An aspartate on a helix near the target's C-terminus stands out at this binding site, a negative charge beside a patch of hydrophobic side chains and exposed backbone. The target is a DUF4429 domain-containing protein from unclassified Thermoplasmata, possibly just one domain of it, and the binder is a nanobody.

Target: MPDIIMEINAKKADIILYDNKIKINRRKRGGILGGIPQERVLMLKDISNVNFTPVLRFRTVYGFIQFVIKGAENRQYSGDPREYREVDSDENVVTFGYKEMPVFEGLRDAV

Starting nanobody: QVQLQESGGGLVQAGGSLRLSCAASGNIYSTRFMGWYRQAPGKEREFVAAIDLGGTTYYADSVKGRFTISRDNAKNTVYLQMNSLKPEDTAVYYCASRASRYWGQGTQVTVSS

All structures and outcomes here come from computation, not experiment. Residues are numbered sequentially, without an antibody numbering scheme.

That aspartate is D109. At the start it forms a salt bridge with the binder's R32, while the binder's F33 lies against the target's I5, M6, D109 and A110. CDR3 hydrogen-bonds to target backbone. Each mutant is built from and compared with the best design so far, called the reference.

Would R32N/Y58F/R101V loosen the binder's grip?

Result: Yes, the predicted grip is far looser, and the mutant finds no reliable placement. The edits remove the charge paired with the target's D109, trim the ring touching M6, and take away the side chain that bonds to the backbone of L44, I47 and V111. Any of these could matter.

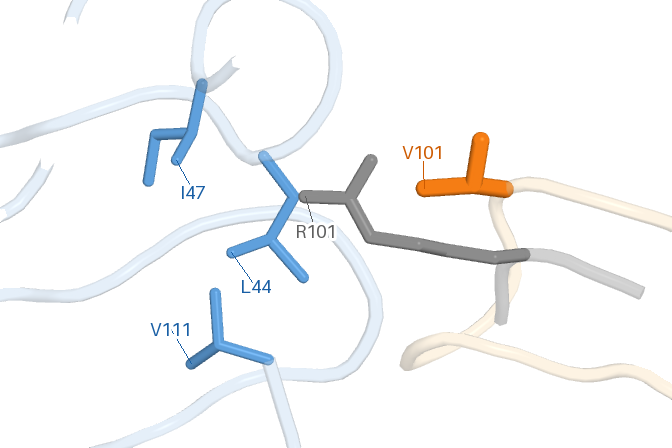
R101V beside target L44, I47 and V111, with the old side chain gray, the new one orange and the target's residues blue. Only one of the repeated predictions is pictured each time, with dashes for its possible hydrogen bonds; the text follows the consensus of the predictions, so the two can differ.

Does Y29D/T31I/A99T/R101K hurt or help binding?

Result: It helps, by prediction, and becomes the reference. In CDR3, T99 keeps alanine's backbone hydrogen bond with the target's A110, adds another bond to that backbone, and nestles against I5, D19 and L44. Positions 29 and 31 make no lasting contact before or after. K101 only grazes the target, and the binder's R32 loses its salt bridge. Better filling at 99 plausibly outweighs the losses, though no edit is isolated.

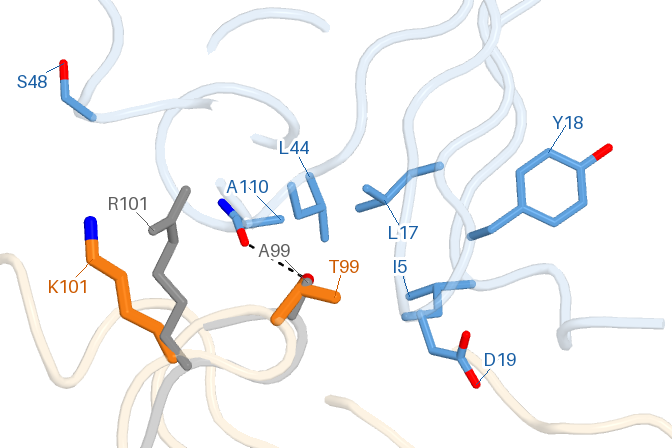
A99T and R101K near target I5, D19, L44, S48 and A110.

G54D/T99A/K101T: keep or toss?

Result: Toss; predicted binding is much worse, with no dependable docking. Alanine gives up threonine's bulk against the target's I5 and L44, position 101 loses its length and charge, and an acid enters CDR2 where glycine had no regular contact. The blame cannot be divided.

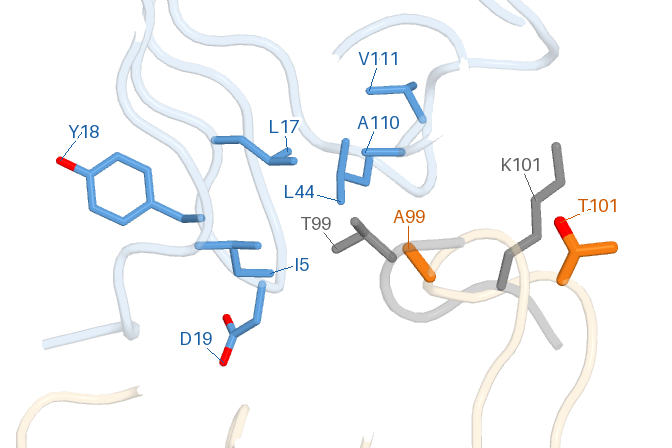
T99A and K101T laid onto the reference pose, near target I5, L44, A110 and V111.

Is F33Y an upgrade over the reference?

Result: No, it is a large predicted downgrade, and the binding mode becomes uncertain. This CDR1 phenylalanine rests on the target's M6, D109 and A110. Tyrosine adds only a hydroxyl, which suggests a snug spot with no room or partner for a polar tip.

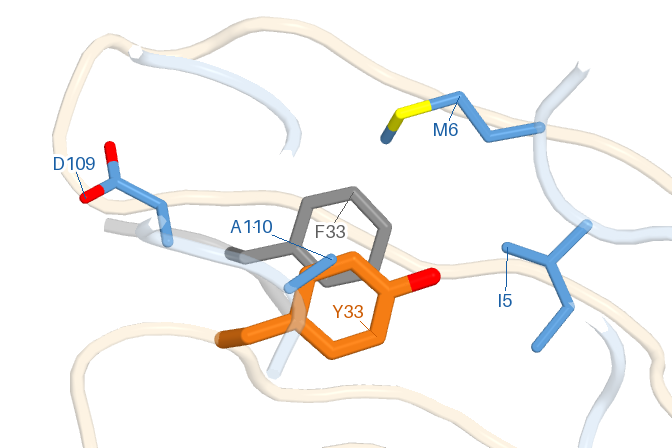
F33Y among target I5, M6, D109 and A110.

Would L53V cost the binder some grip?

Result: No, the modelled grip tightens, and this is the new reference. Neither side chain at this CDR2 position holds a contact with the target. Elsewhere, the binder's R32 regains its salt bridge to D109 while Y58 slips off I5, so the benefit is probably indirect.

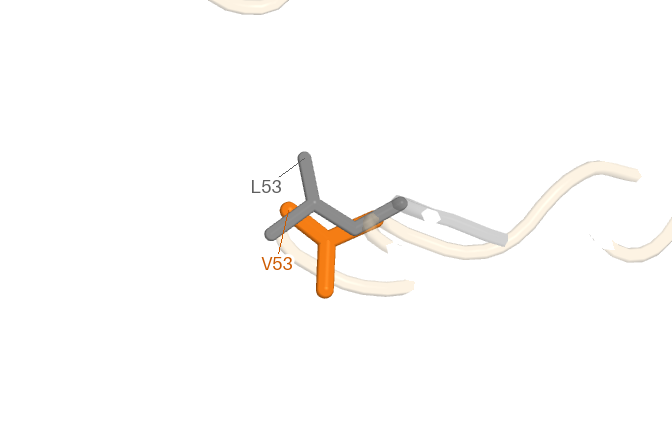
L53V, with no target residue close enough to draw.

Does Y58L help or hurt?

Result: It hurts predicted binding badly, leaving no clear docking arrangement. In the reference, this CDR2 tyrosine leans on the target's M6. Aromatic rings pair well with methionine, and a shorter, branched leucine may be unable to stand in.

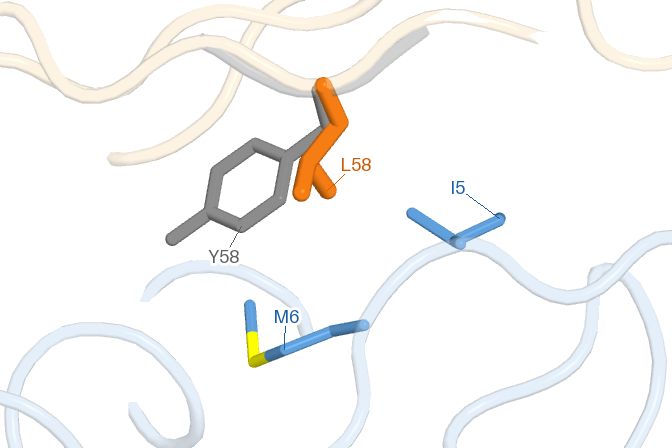
Y58L laid onto the reference pose, beside target I5 and M6.

Keep or toss F33Y/T57A/T99A/K101R?

Result: Toss; computed binding falls steeply and the placement is unreliable. F33Y does this by itself, so it may be explanation enough. The binder also shrinks at 99 and replaces K101, which now bonds to the backbone of the target's S48. T57 has no steady contact to lose.

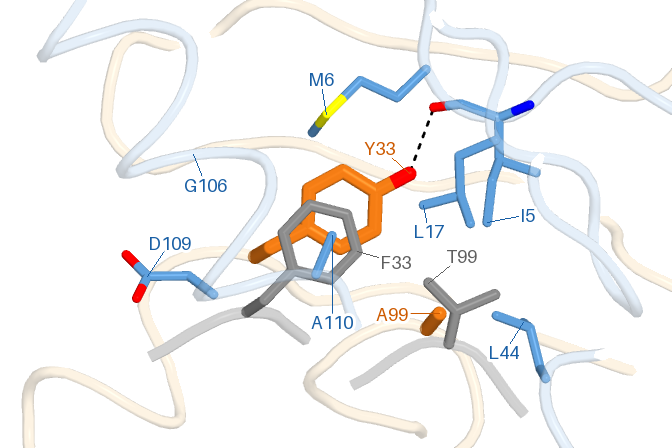
F33Y and T99A near target I5, M6, L44, D109 and A110.

Does R32N/Y58K/T99K improve on the reference?

Result: No, it is expected to bind far worse, with no settled position. The salt bridge to the target's D109 is no longer possible, and lysines replace the residues against M6 and L44. Burying charge on those hydrophobic surfaces is likely costly.

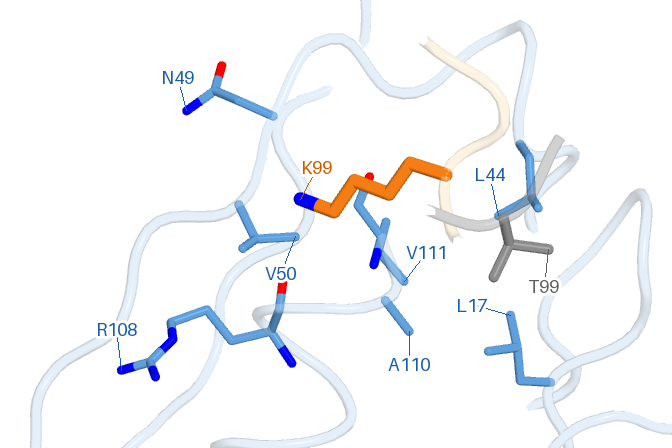
T99K laid onto the reference pose, near target L17, L44, A110 and V111.

With F33R/R98Y/S100Q, would the binder lose grip?

Result: Yes, heavily, in a prediction that yields no trustworthy complex. A charge replaces the ring on the target's M6 and A110. The CDR3 edits swap out R98, which bonds to the backbone of R108 and D109, and S100, which bonds to that of D19. Each is a plausible cause.

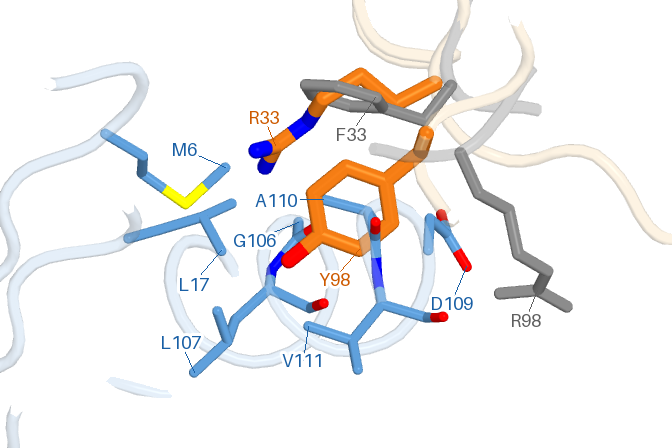
R98Y and F33R laid onto the reference pose, near target M6, D109, A110 and V111.

Is F33L/R98Q/S100P/K101S a help or a hindrance?

Result: A major hindrance to predicted binding, again without a credible placement. Leucine stays hydrophobic but lacks the flat ring. Proline cannot donate serine's hydrogen bond to the target's D19, and the shorter residues at 98 and 101 may not reach their backbone partners.

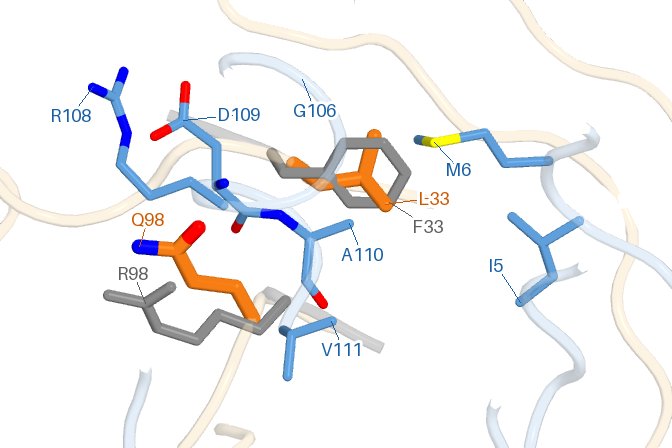
R98Q and F33L laid onto the reference pose, near target I5, M6, R108, D109 and A110.

I28T/I31T/T99A/K101R: worth keeping?

Result: No; modelled binding worsens sharply. A99 keeps the backbone pairing with the target's A110 but trades I5, D19 and L44 for L17. R101 bonds to the backbone of I47 and V111 instead of S48, and the binder's R98 loses its contacts. The CDR1 edits stay clear of the interface. Underfilling at 99 is a reasonable, unproven suspect.

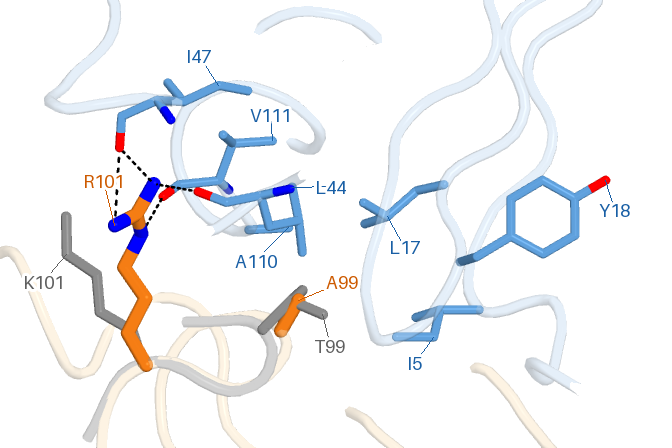
T99A and K101R near target I5, L17, L44, I47, A110 and V111.

Is V53G/T99V/K101R an upgrade?

Result: Yes, it is a predicted upgrade and takes over as the reference. Valine has threonine's shape without the hydroxyl, and fits against the target's I5, D19, L44 and A110 while keeping the backbone pairing. G53 gains a hydrogen bond from its own backbone to D109, and the neighbouring D52 now touches G106, despite sitting near D109's like charge. R101 bonds to I47's backbone, while R98 gives up its hydrogen bonds. Closer approach by CDR2 and a more hydrophobic 99 may both contribute.

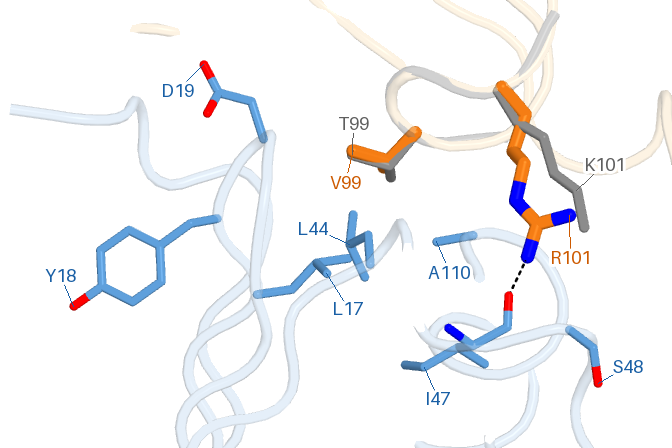
T99V and K101R near target D19, L44, I47, S48 and A110.

Would Y58F weaken the grip?

Result: Yes, the predicted loss is large. Phenylalanine still touches the target's M6, but the binder's D52 and G53 lose their contacts with the helix, even as R98 and R101 gain hydrogen bonds. The hydroxyl may help position CDR2, though the contacts do not show how.

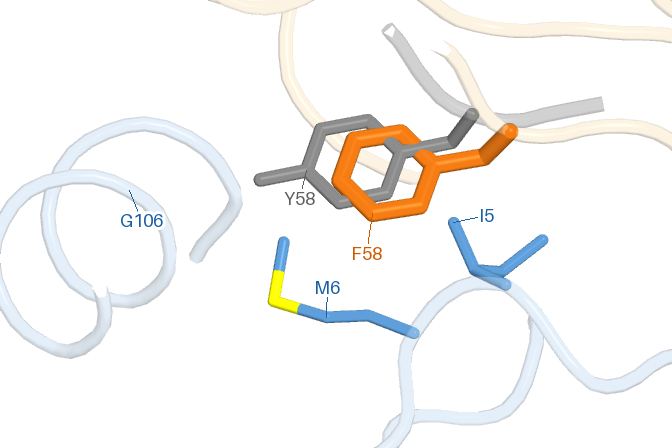
Y58F near target I5, M6 and G106.

Does I31T/D52S/G53F hurt or help?

Result: It hurts computed binding. S52 and F53 make no steady contact, so the touch on the target's G106 and the bond to D109 are gone, while position 31 remains uninvolved. Removing the acid near D109 apparently does not make up for that.

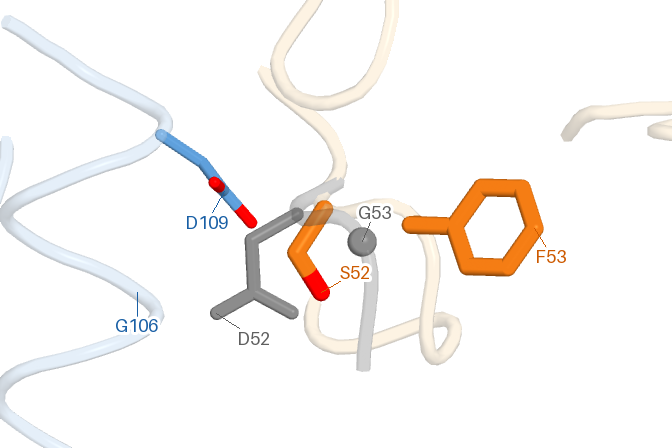
D52S and G53F beside target G106 and D109.

F33W/D52Y/G53S/G54E: keep or toss?

Result: Toss; binding is expected to be much weaker, and the docking is uncertain. Larger side chains at 33 and 52 may crowd the target's helix, position 53 loses glycine's flexibility, and E54 puts an acid where glycine brushed D109.

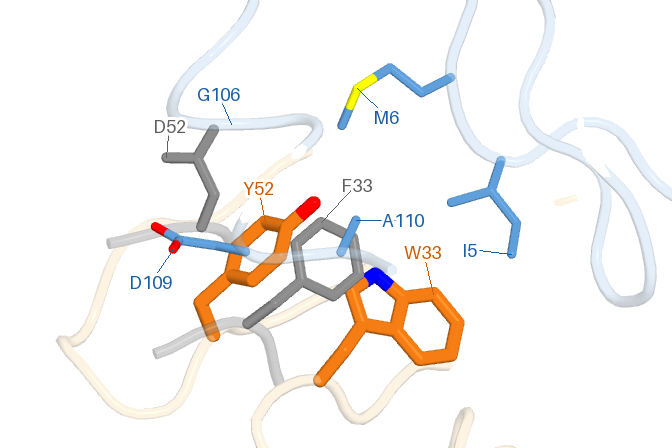
F33W and D52Y near target I5, M6, G106, D109 and A110.

Is G53E a step up from the reference?

Result: No, it is a long step down in predicted binding. The backbone hydrogen bond to the target's D109 gives way to one negative charge near another, and the binder's D52 leaves G106. Repulsion and added bulk probably both push CDR2 away.

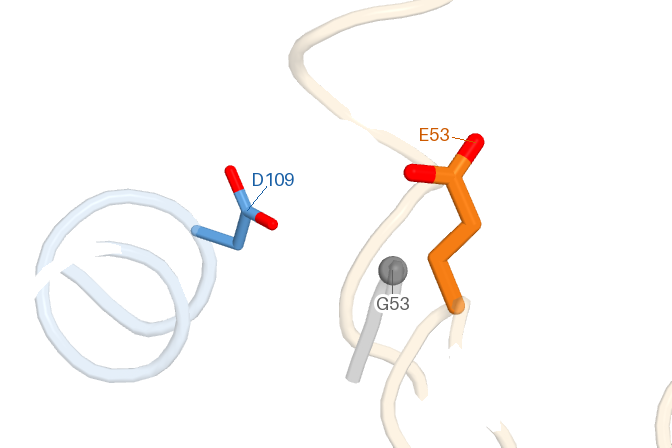
G53E beside target D109.

Would F33Y/D52L/G53R make the binder lose its hold?

Result: Yes, the modelled hold is far weaker, with no convincing placement. Arginine might in principle pair with the target's D109, but it arrives with the already damaging F33Y and a change to the residue touching G106, so its own effect is unknown.

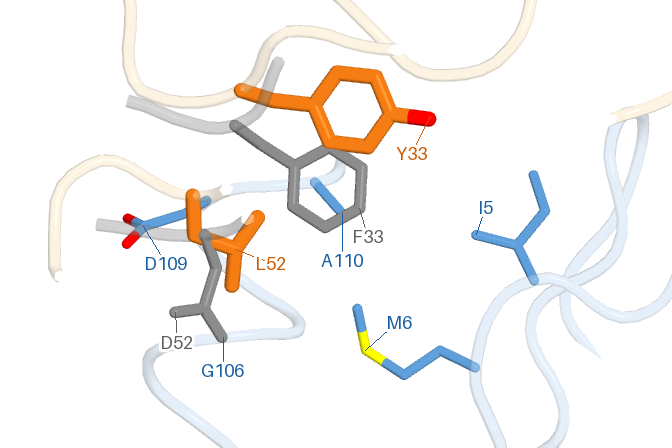
F33Y and D52L near target I5, M6, G106, D109 and A110.

The best design overall is the V53G/T99V/K101R mutant, which differs from the start by Y29D/T31I/L53G/A99V. It is predicted to bind far better than the start, through a confidently modelled interface.

Final nanobody: QVQLQESGGGLVQAGGSLRLSCAASGNIDSIRFMGWYRQAPGKEREFVAAIDGGGTTYYADSVKGRFTISRDNAKNTVYLQMNSLKPEDTAVYYCASRVSRYWGQGTQVTVSS

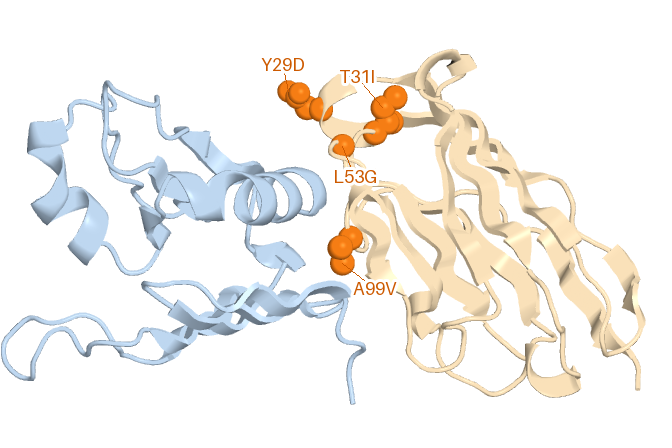
The final complex, with the target pale blue, the binder pale orange and the side chains that differ from the start as orange spheres.

For this target, the predictions favor covering the hydrophobic patch with phenylalanine at binder position 33, tyrosine at 58 and a small, branched residue such as valine at 99. The evidence is firmest at 33 and 58, where even a single hydroxyl added or removed is costly. Around the target's D109, they favor R32 for the salt bridge and glycine at 53 for a close backbone approach, with D52 against G106. The framework's F47 on the target's D3 and I5, and S100 and R101 bonding to target backbone, complete the interface, though none is tested alone.

The predictions argue against an acid at 53 and, less directly, against charges on the hydrophobic patch or a return to alanine at 99. Extra hydrogen bonds from R98 do not appear to compensate when CDR2 loses touch with the helix.